# Design review: a minibinder against RuvC from Candidatus Magasanikbacteria

The target is the crossover junction endodeoxyribonuclease RuvC, or one domain of it, from Candidatus Magasanikbacteria.

Target sequence: MVILGIDPGFGRIGWGIIEGSGNDWAYVAHGCIETSAAHELSRRLFDLSEALDSIIDMYHPDLAAIESLFFNKNVTTGIQVAHARGVILLSCFKRKIEIVERTPSQVKQAVVGHGAATKDQIQKMIGLHLHLKTPITQDDAADAIAIALSAR

Starting binder, the first reference: QSPVLLRMLMVINLKKRDPDDVFEVISRRLNEEQKEELRKALEEVKSGKYGGDEIEIEIEDLDEGSKYMRARPVEAQ

This is the structural model for those sequences.
Amino acid sequence: MVILGIDPGFGRIGWGIIEGSGNDWAYVAHGCIETSAAHELSRRLFDLSEALDSIIDMYHPDLAAIESLFFNKNVTTGIQVAHARGVILLSCFKRKIEIVERTPSQVKQAVVGHGAATKDQIQKMIGLHLHLKTPITQDDAADAIAIALSAR
Amino acid sequence: QSPVLLRMLMVINLKKRDPDDVFEVISRRLNEEQKEELRKALEEVKSGKYGGDEIEIEIEDLDEGSKYMRARPVEAQ
């Protein structure tokens, strides 16, 4: 089974790919997509969609795990993230990829064993779950791998 | 200096993905010179020269219409 994890942002989106079954999972890839504030919203969303389609074409995920949106912070940022989330959900649906949503607490519980895990704890447990030789340095991508692990 | 309009960064485990499939998808975004650069980098990782199985690929679309691509092995620690 191939799982695509997505840590949604507006200008920067982390993604990660794992594959496996049962208790045997392996790291496949990670990365990020960054779009420019120099473009209007519709062009940024188009660029995101095209980049995401390339990722889907390369890895053919069976399942996409996306972090749930939480609006108790900056409203303007939350609205922008919701736009990007909409594009991500649509792209997955058009490609017949099953979509699951996970809250930050659910991700932490699944990866570390408690819902209040620190960033360092998540980073360490990703490495253990996936037998990584070196840590994933891009924070958004590491969060995306954790999201993917939560959907195992 | 033109601003970056789109940046895609990826690190790929070539033990888990065939270099030919990686090339097929990524080359759609590349000119012929960049395709050759990507092909060389994929072969270098596949050859075992760097001891690791991962490749880092960065693609940037710039405002003036040009594109940059860098592909390099990720060395094992």
């Amino acid at each position: 089974m191939v799982i695509l994890g997505i840590d949604p942002g507006f200008g920067r989106i982390g993604w990660g790919i794992i594959e496996g079954s049962g208790n045997d999972w392996a790291y496949v890839a990670h990365g990020c997509i960054e779009t420019s504030a120099a473009h209007e919203l519709s062009r940024r969303l188009f660029d995101l969609s095209e980049a995401l389609d390339s990722i889907i074409d390369m890895y053919h995920p069976d399942l996409a795990a996306i972090e749930s949106l939480f609006f108790n912070k900056n409203v303007t940022t939350g609205i922008q993230v919701a736009h990007a989330r909409g594009v991500i959900l649509l792209s997955c649906f058009k490609r017949k990829i099953e979509i699951v949503e996970r809250t930050p607490s659910q991700v932490k519980q699944a990866v570390v064993g408690h819902g209040a895990a620190t960033k360092d704890q998540i980073q360490k447990m990703i490495g253990l779950h996936l037998h990584l030789k070196t840590p994933i340095t891009q924070d958004d991508a590491a969060d995306a791998i954790a999201i993917a692990l939560s959907a195992r | 200096q033109s601003p970056v309009l789109l940046r895609m960064l990826m690190v790929i485990n070539l033990k888990k993905r065939d270099p030919d499939d990686v090339f097929e998808v990524i080359s759609r975004r590349l000119n012929e010179e960049q395709k050759e650069e990507l092909r060389k980098a994929l072969e270098e990782v596949k050859s075992g020269k760097y001891g690791g199985d991962e490749i880092e690929i960065e693609i940037e679309d710039l405002d003036e219409g040009s594109k940059y691509m860098r592909a390099r092995p990720v060395e094992a620690q």

Every structure and every outcome described here is computed, and none has been measured in an experiment.

1. Once K to F at position 16 is introduced, the binder becomes neither a tighter nor a weaker binder, by prediction. The reference is unchanged. Position 16 lies in the binder's loop after strand 1. The lysine forms a salt bridge with target E19 and rests on V28. The phenylalanine gives up that charge pairing and packs on A26 and V28 instead. One plausible reading is that the added nonpolar contact offsets the lost salt bridge, especially as the binder's R17 still pairs with E19.

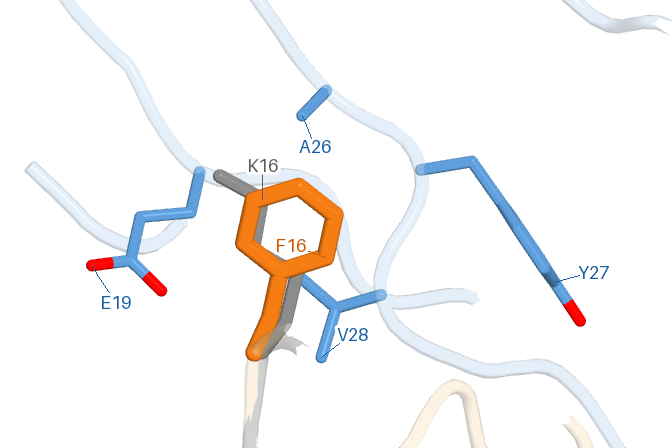
K to F at position 16, with the old side chain in gray, the new one in orange and target residues including E19, A26 and V28 in blue. Here and below, any dashes link polar atoms that lie close in one sampled model; the text follows the consensus of the predictions, so the two can differ.

2. The L to T variant at position 9 is a keeper: it is predicted to bind the target far better. The mutation is carried forward into the new reference. Position 9 sits in the middle of the binder's strand 1, paired backbone to backbone with target C32. That pairing survives, while the leucine's side-chain packing on C32 disappears. Elsewhere, the binder's R7 no longer sits close to the like-charged R12 of the target. The contacts alone do not account for so large a predicted gain.

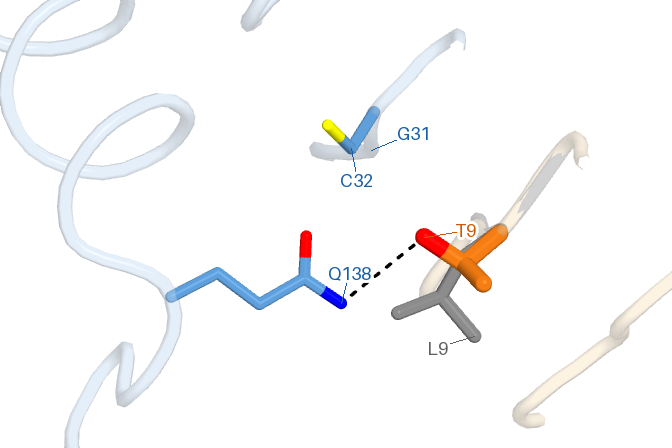
L to T at position 9, shown beside target residues G31 and C32.

3. Introduced into this binder, the trio L to R at position 5, V to P at position 11 and D to E at position 63 is predicted to be a severe setback for binding. The reference stays as it was. L5 and V11 are in strand 1, and D63 is in a loop. R5 loses the backbone pairing with target S36 and the packing on H39. P11 loses its backbone hydrogen bonds to Y27 and H30, and E63 makes only slight contact with S36. The whole binder also shifts. Proline cannot donate a backbone hydrogen bond, which probably hurts in a pairing strand, but this candidate cannot divide the blame among its three mutations.

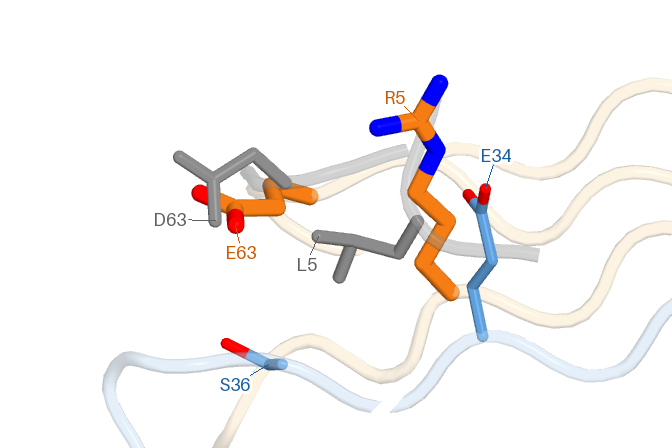
L to R at position 5 and D to E at position 63, with the old binder laid onto the new pose and target residues E34 and S36 drawn.

4. Variant V to T at position 25: predicted target affinity versus the reference, lower. The mutation is not kept. V25 is on the binder's helix 1, where it packs on target S54, D57 and M58. The threonine keeps only M58, and the salt bridge from the binder's R28 to D57 is lost as well. Threonine is similar in size to valine but more polar, so it is probably a poorer partner for the nonpolar M58.

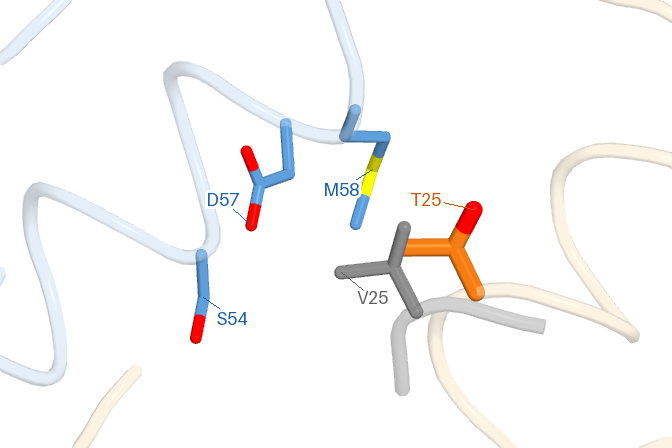
V to T at position 25, with target residues S54, D57 and M58 drawn.

5. Judged against the reference, V to P at position 11 alone confers greatly diminished predicted binding to the target. The reference does not change. The valine's backbone hydrogen bonds to target Y27 and H30 both vanish, leaving the proline packed on Y27. The pose shifts, and the damage spreads along strand 1: R7 loses its salt bridge with E34, and T9 loses its backbone pairing with C32. The likely cause is proline's inability to donate a backbone hydrogen bond. This single mutation is enough for a large predicted loss, though it does not clear the arginine at position 5 in the earlier trio.

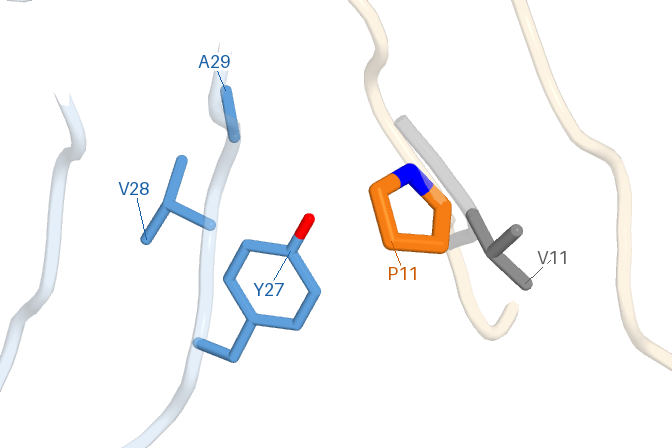
V to P at position 11, with the old binder laid onto the new pose and target residues Y27, V28 and A29 drawn.

6. Once M to E at position 10 is introduced, the binder becomes a tighter binder, by prediction. The mutation joins L to T at position 9 in the new reference. Position 10 is in strand 1, where the methionine packs on target W15. The glutamate still packs there, and it adds packing on Y59 and a hydrogen bond to that tyrosine. Some helix contacts thin out, with V25 no longer packing on S54 or D57. The new polar contact with Y59 is the likeliest source of the predicted gain.

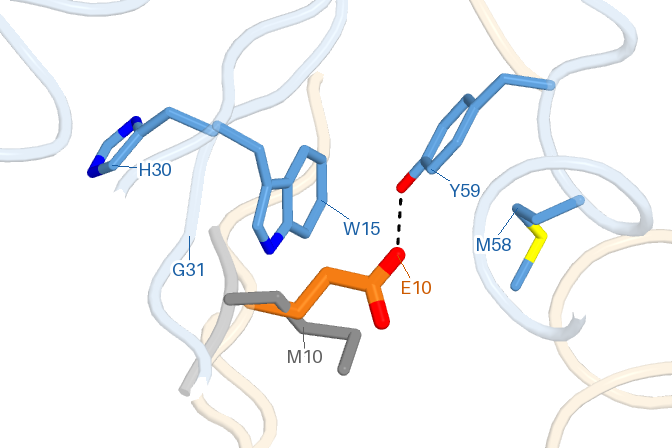
M to E at position 10, shown near target residues W15 and Y59.

7. The I to F variant at position 12 is a drop: it is predicted to bind the target far worse. The reference is retained. Position 12 is also in strand 1, and its isoleucine makes only light contact with target V28, A29, M58 and Y59. With phenylalanine, the binder adopts a different pose in which this residue has no steady contact with the target. The larger aromatic ring probably does not fit the space the isoleucine occupies, so light contact at this position does not mean tolerance.

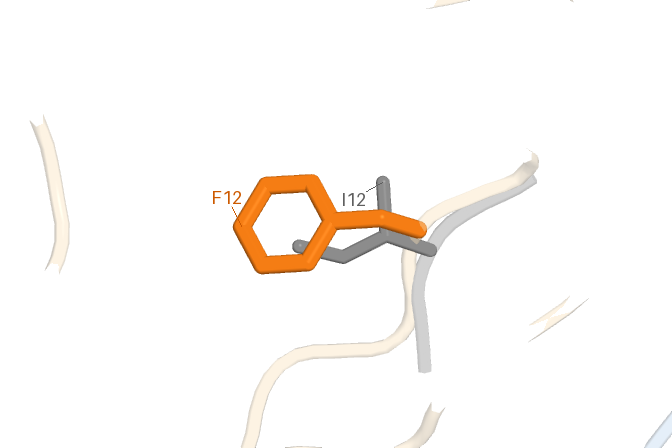
I to F at position 12, with the old binder laid onto the new pose and no target residue close enough to be drawn.

8. Introduced into this binder, D to E at position 63 is predicted to be a neutral change for binding. The aspartate stays in the reference. The residue lies in a loop toward the end of the binder, and neither side chain has steady contact with the target. The two carry the same charge and differ only slightly in length, so a flat result is unsurprising.

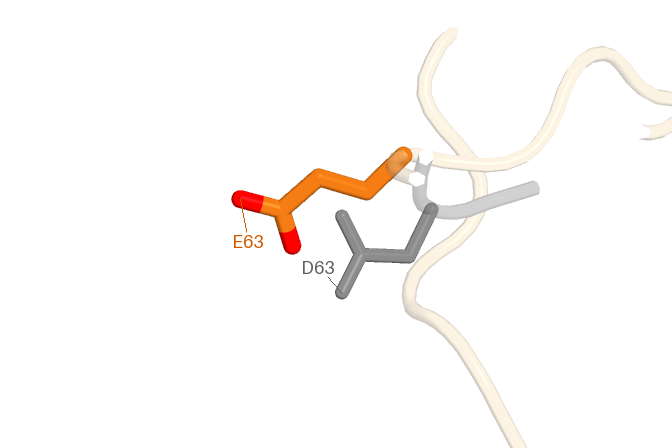
D to E at position 63, with no target residue close enough to be drawn.

9. Variant T to L at position 9: predicted target affinity versus the reference, similar. Threonine remains in the reference. The leucine regains side-chain packing on target C32 and loses the threonine's hydrogen bond to that residue's backbone, while the strand pairing persists. The two contacts may roughly offset each other. The result also tempers the large gain first seen with threonine: now that glutamate occupies position 10, the choice between these two residues no longer appears to matter.

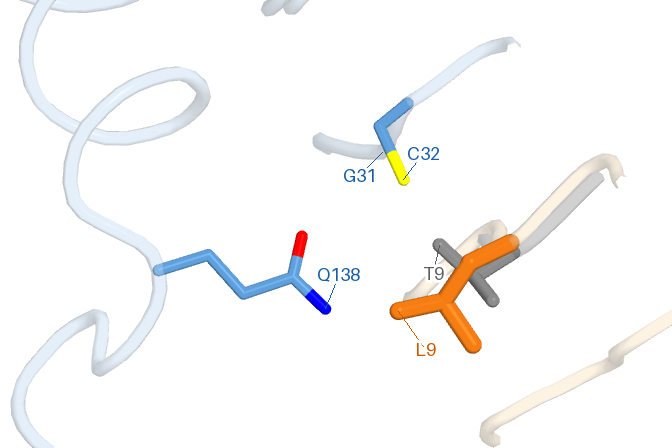
T to L at position 9, shown beside target residues G31 and C32.

10. Judged against the reference, I to F at position 26 confers diminished predicted binding to the target. The mutation is left out. I26 is on helix 1 and packs on target M58. The phenylalanine, although also nonpolar, has no steady contact with the target. Its bulkier, flat ring is probably a poor match for the space beside M58.

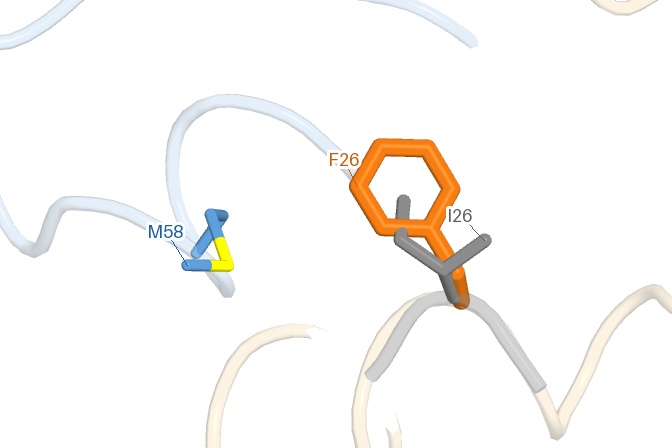
I to F at position 26, with target residue M58 drawn.

11. Once E to W at position 10, V to P at position 22 and A to Y at position 76 are introduced together, the binder becomes a far weaker binder, by prediction. None is carried forward. W10 still packs on target W15 but loses both the packing on Y59 and the hydrogen bond to it. P22, on helix 1, keeps its contact with M58, while Y76, in a loop near the end of the chain, gains packing on K133 and T134. Those new contacts do not rescue the candidate. Proline inside a helix is a likely liability, but the three effects cannot be separated here.

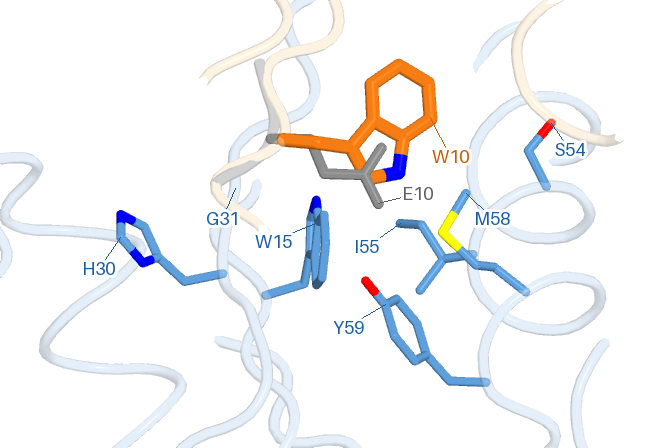
E to W at position 10, shown among target residues including W15, M58 and Y59.

12. The E to L variant at position 10 is a drop: it is predicted to bind the target far worse. Glutamate stays in the reference. Leucine packs on target W15 but loses Y59 entirely, both the packing and the hydrogen bond. On helix 1, V25 gains packing on S54 and D57, while V22 loses M58. Leucine has no polar group with which to replace the bond to Y59, which probably explains much of the loss.

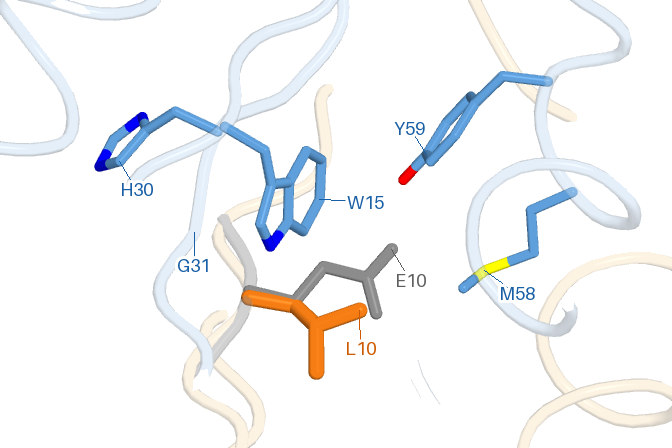
E to L at position 10, shown near target residues W15 and Y59.

13. Introduced into this binder, E to D at position 75 is predicted to be a neutral change for binding. The reference stays put. Position 75 is in the loop at the binder's far end, where the glutamate only grazes target T134 and the aspartate has no steady contact at all. With the charge conserved and so little contact to lose, a neutral result fits.

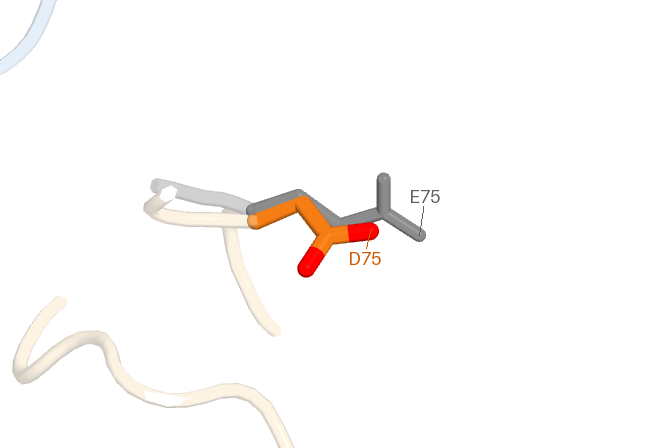
E to D at position 75, with no target residue close enough to be drawn.

14. Variant L to I at position 5, D to E at position 63 and M to F at position 69: predicted target affinity versus the reference, higher. All three mutations enter the new reference. I5 keeps the leucine's backbone pairing with target S36 and its packing on H39. E63 now forms a hydrogen bond to H39, while F69, in strand 3, has no steady contact with the target. M8 also gains packing on I55. D to E at position 63 was neutral by itself in the earlier reference, so the gain may come from the other mutations or from the combination; it cannot be assigned to one of them.

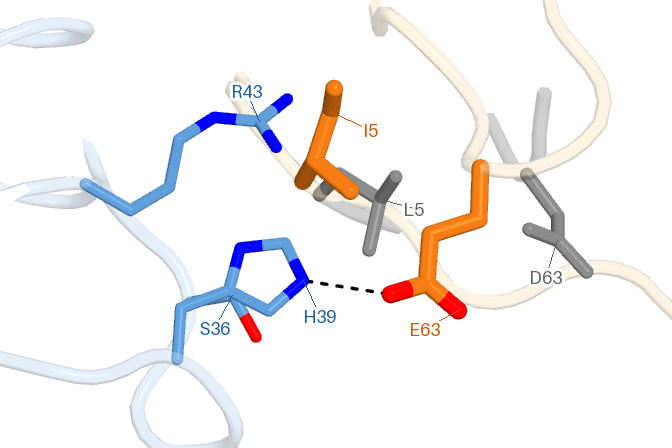
L to I at position 5 and D to E at position 63, shown around target residues S36 and H39.

15. Judged against the reference, E to M at position 10 confers greatly diminished predicted binding to the target. The glutamate is retained. The methionine packs on target W15 but loses its contacts with Y59. Several polar contacts appear on helix 1, including a salt bridge from R28 to D57 and a hydrogen bond from R29 to S54, yet they do not compensate. As with leucine at this position, the missing hydrogen bond to Y59 is the likely weakness.

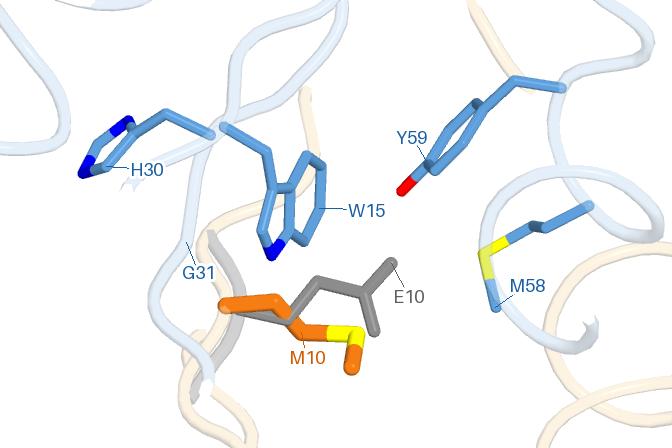
E to M at position 10, shown near target residues W15 and Y59.

16. Once I to L at position 5, V to I at position 22 and E to D at position 54 are introduced together, the binder becomes a weaker binder, by prediction. The reference is kept. All three replacements preserve their own contacts: L5 with target S36 and H39, I22 with M58, and D54 with a slight touch on Y27. M8, however, loses its packing on I55. The loss is compatible with a preference for isoleucine at position 5, but the other two mutations leave that unproven.

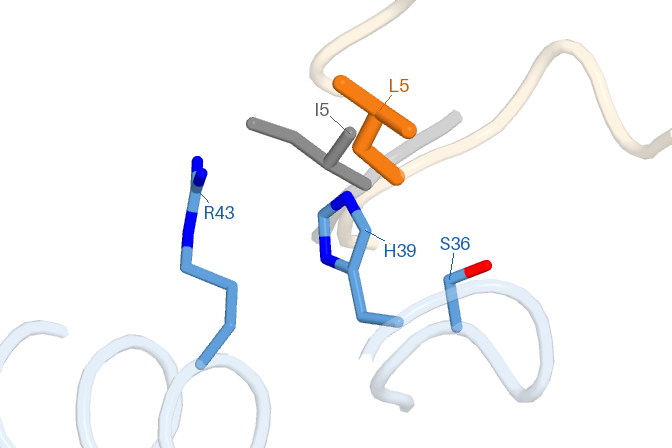
I to L at position 5, with target residues S36, H39 and R43 drawn.

17. The V to E variant at position 11 is a drop: it is predicted to bind the target worse. Valine stays. The glutamate preserves the backbone hydrogen bonds to target Y27 and H30 and still packs on H30; the only contact lost is M8 on I55. The listed contacts therefore explain little. A charged side chain may simply suit this packing position less well than a nonpolar one.

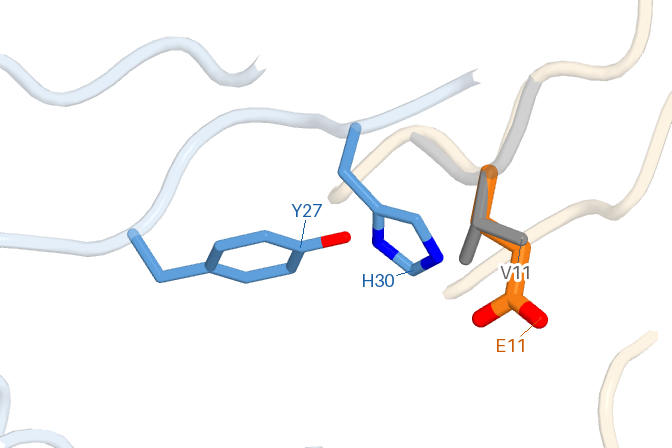
V to E at position 11, with target residues Y27 and H30 drawn.

18. Introduced into this binder, the set I to F at position 5, E to M at position 10 and K to Y at position 16 is predicted to be a severe setback for binding. None of the three is adopted. F5 keeps its contacts with target S36 and H39 and reaches further, to R43 and D47. Y16 packs on A26 and V28, as the lysine does. M10 again loses Y59. That mutation was strongly unfavorable by itself in this same reference, so it probably contributes here, while the effects of F5 and Y16 remain unresolved.

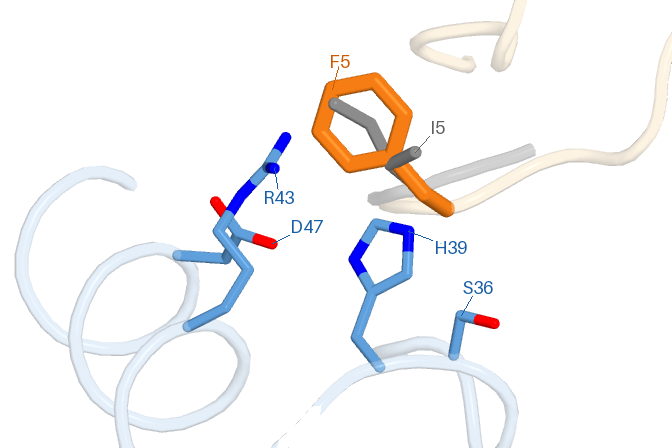
I to F at position 5, shown among target residues S36, H39, R43 and D47.

19. Variant K to R at position 16: predicted target affinity versus the reference, similar. Lysine is retained. In this reference it packs on target A26 and V28 without a salt bridge to E19. The arginine keeps that packing and adds both contact and a salt bridge with E19, yet gains nothing overall. The binder's R17 already pairs with E19, so a second positive partner may be redundant.

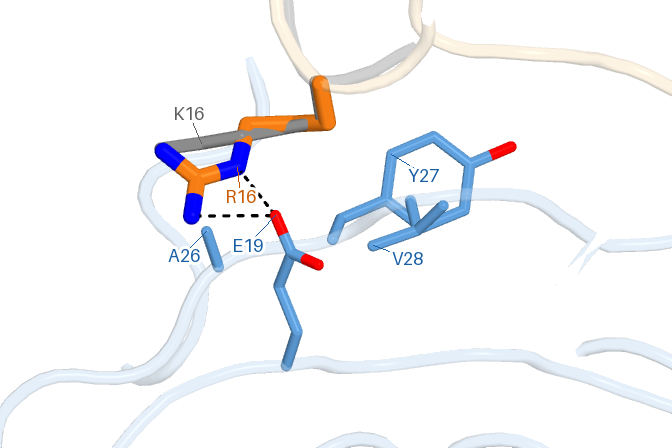
K to R at position 16, shown beside target residues E19, A26 and V28.

The best design overall is the reference formed at candidate 14. It combines L to I at position 5, L to T at position 9, M to E at position 10, D to E at position 63 and M to F at position 69, and its predicted binding is far better than the starting binder's.

Final binder: QSPVILRMTEVINLKKRDPDDVFEVISRRLNEEQKEELRKALEEVKSGKYGGDEIEIEIEDLEEGSKYFRARPVEAQ

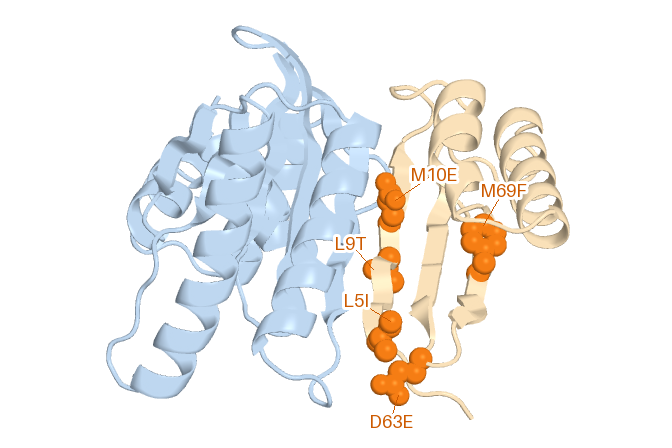
The whole final complex, with the target in pale blue, the binder in pale orange and the side chains that differ from the start as orange spheres.

**What this target wants from a binder.** The predictions favor a binder whose strand 1 pairs with the target's edge from Y27 to S36, backed by a nonpolar helix face against M58. Position 10 gives the clearest side-chain lesson: keep glutamate, which reaches both W15 and Y59. Methionine and leucine each bring a large predicted loss there, and tryptophan appears only in a losing combination. At position 11, keep valine and avoid proline above all; glutamate is also unfavorable, even with the backbone bonds intact. At position 12, keep isoleucine and avoid phenylalanine.

On helix 1, valine at position 25 and isoleucine at position 26 are favored over threonine and phenylalanine respectively. Position 22 needs more caution, because its proline and isoleucine variants came only alongside other mutations. Isoleucine at position 5 belongs to the best design, but its own contribution is not isolated. At position 9, threonine helped greatly at first, yet leucine later did equally well, so either is reasonable beside E10.

Position 16 tolerates lysine, phenylalanine or arginine in the references where each was tried alone, and an extra salt bridge to E19 brings no predicted gain. Small changes at positions 63 and 75 are neutral alone, so they offer little leverage. R7, N13 and R17 make polar contacts with E34, the Y27 and V28 stretch, and E19; they were never varied, so keeping them is a cautious choice rather than a demonstrated need.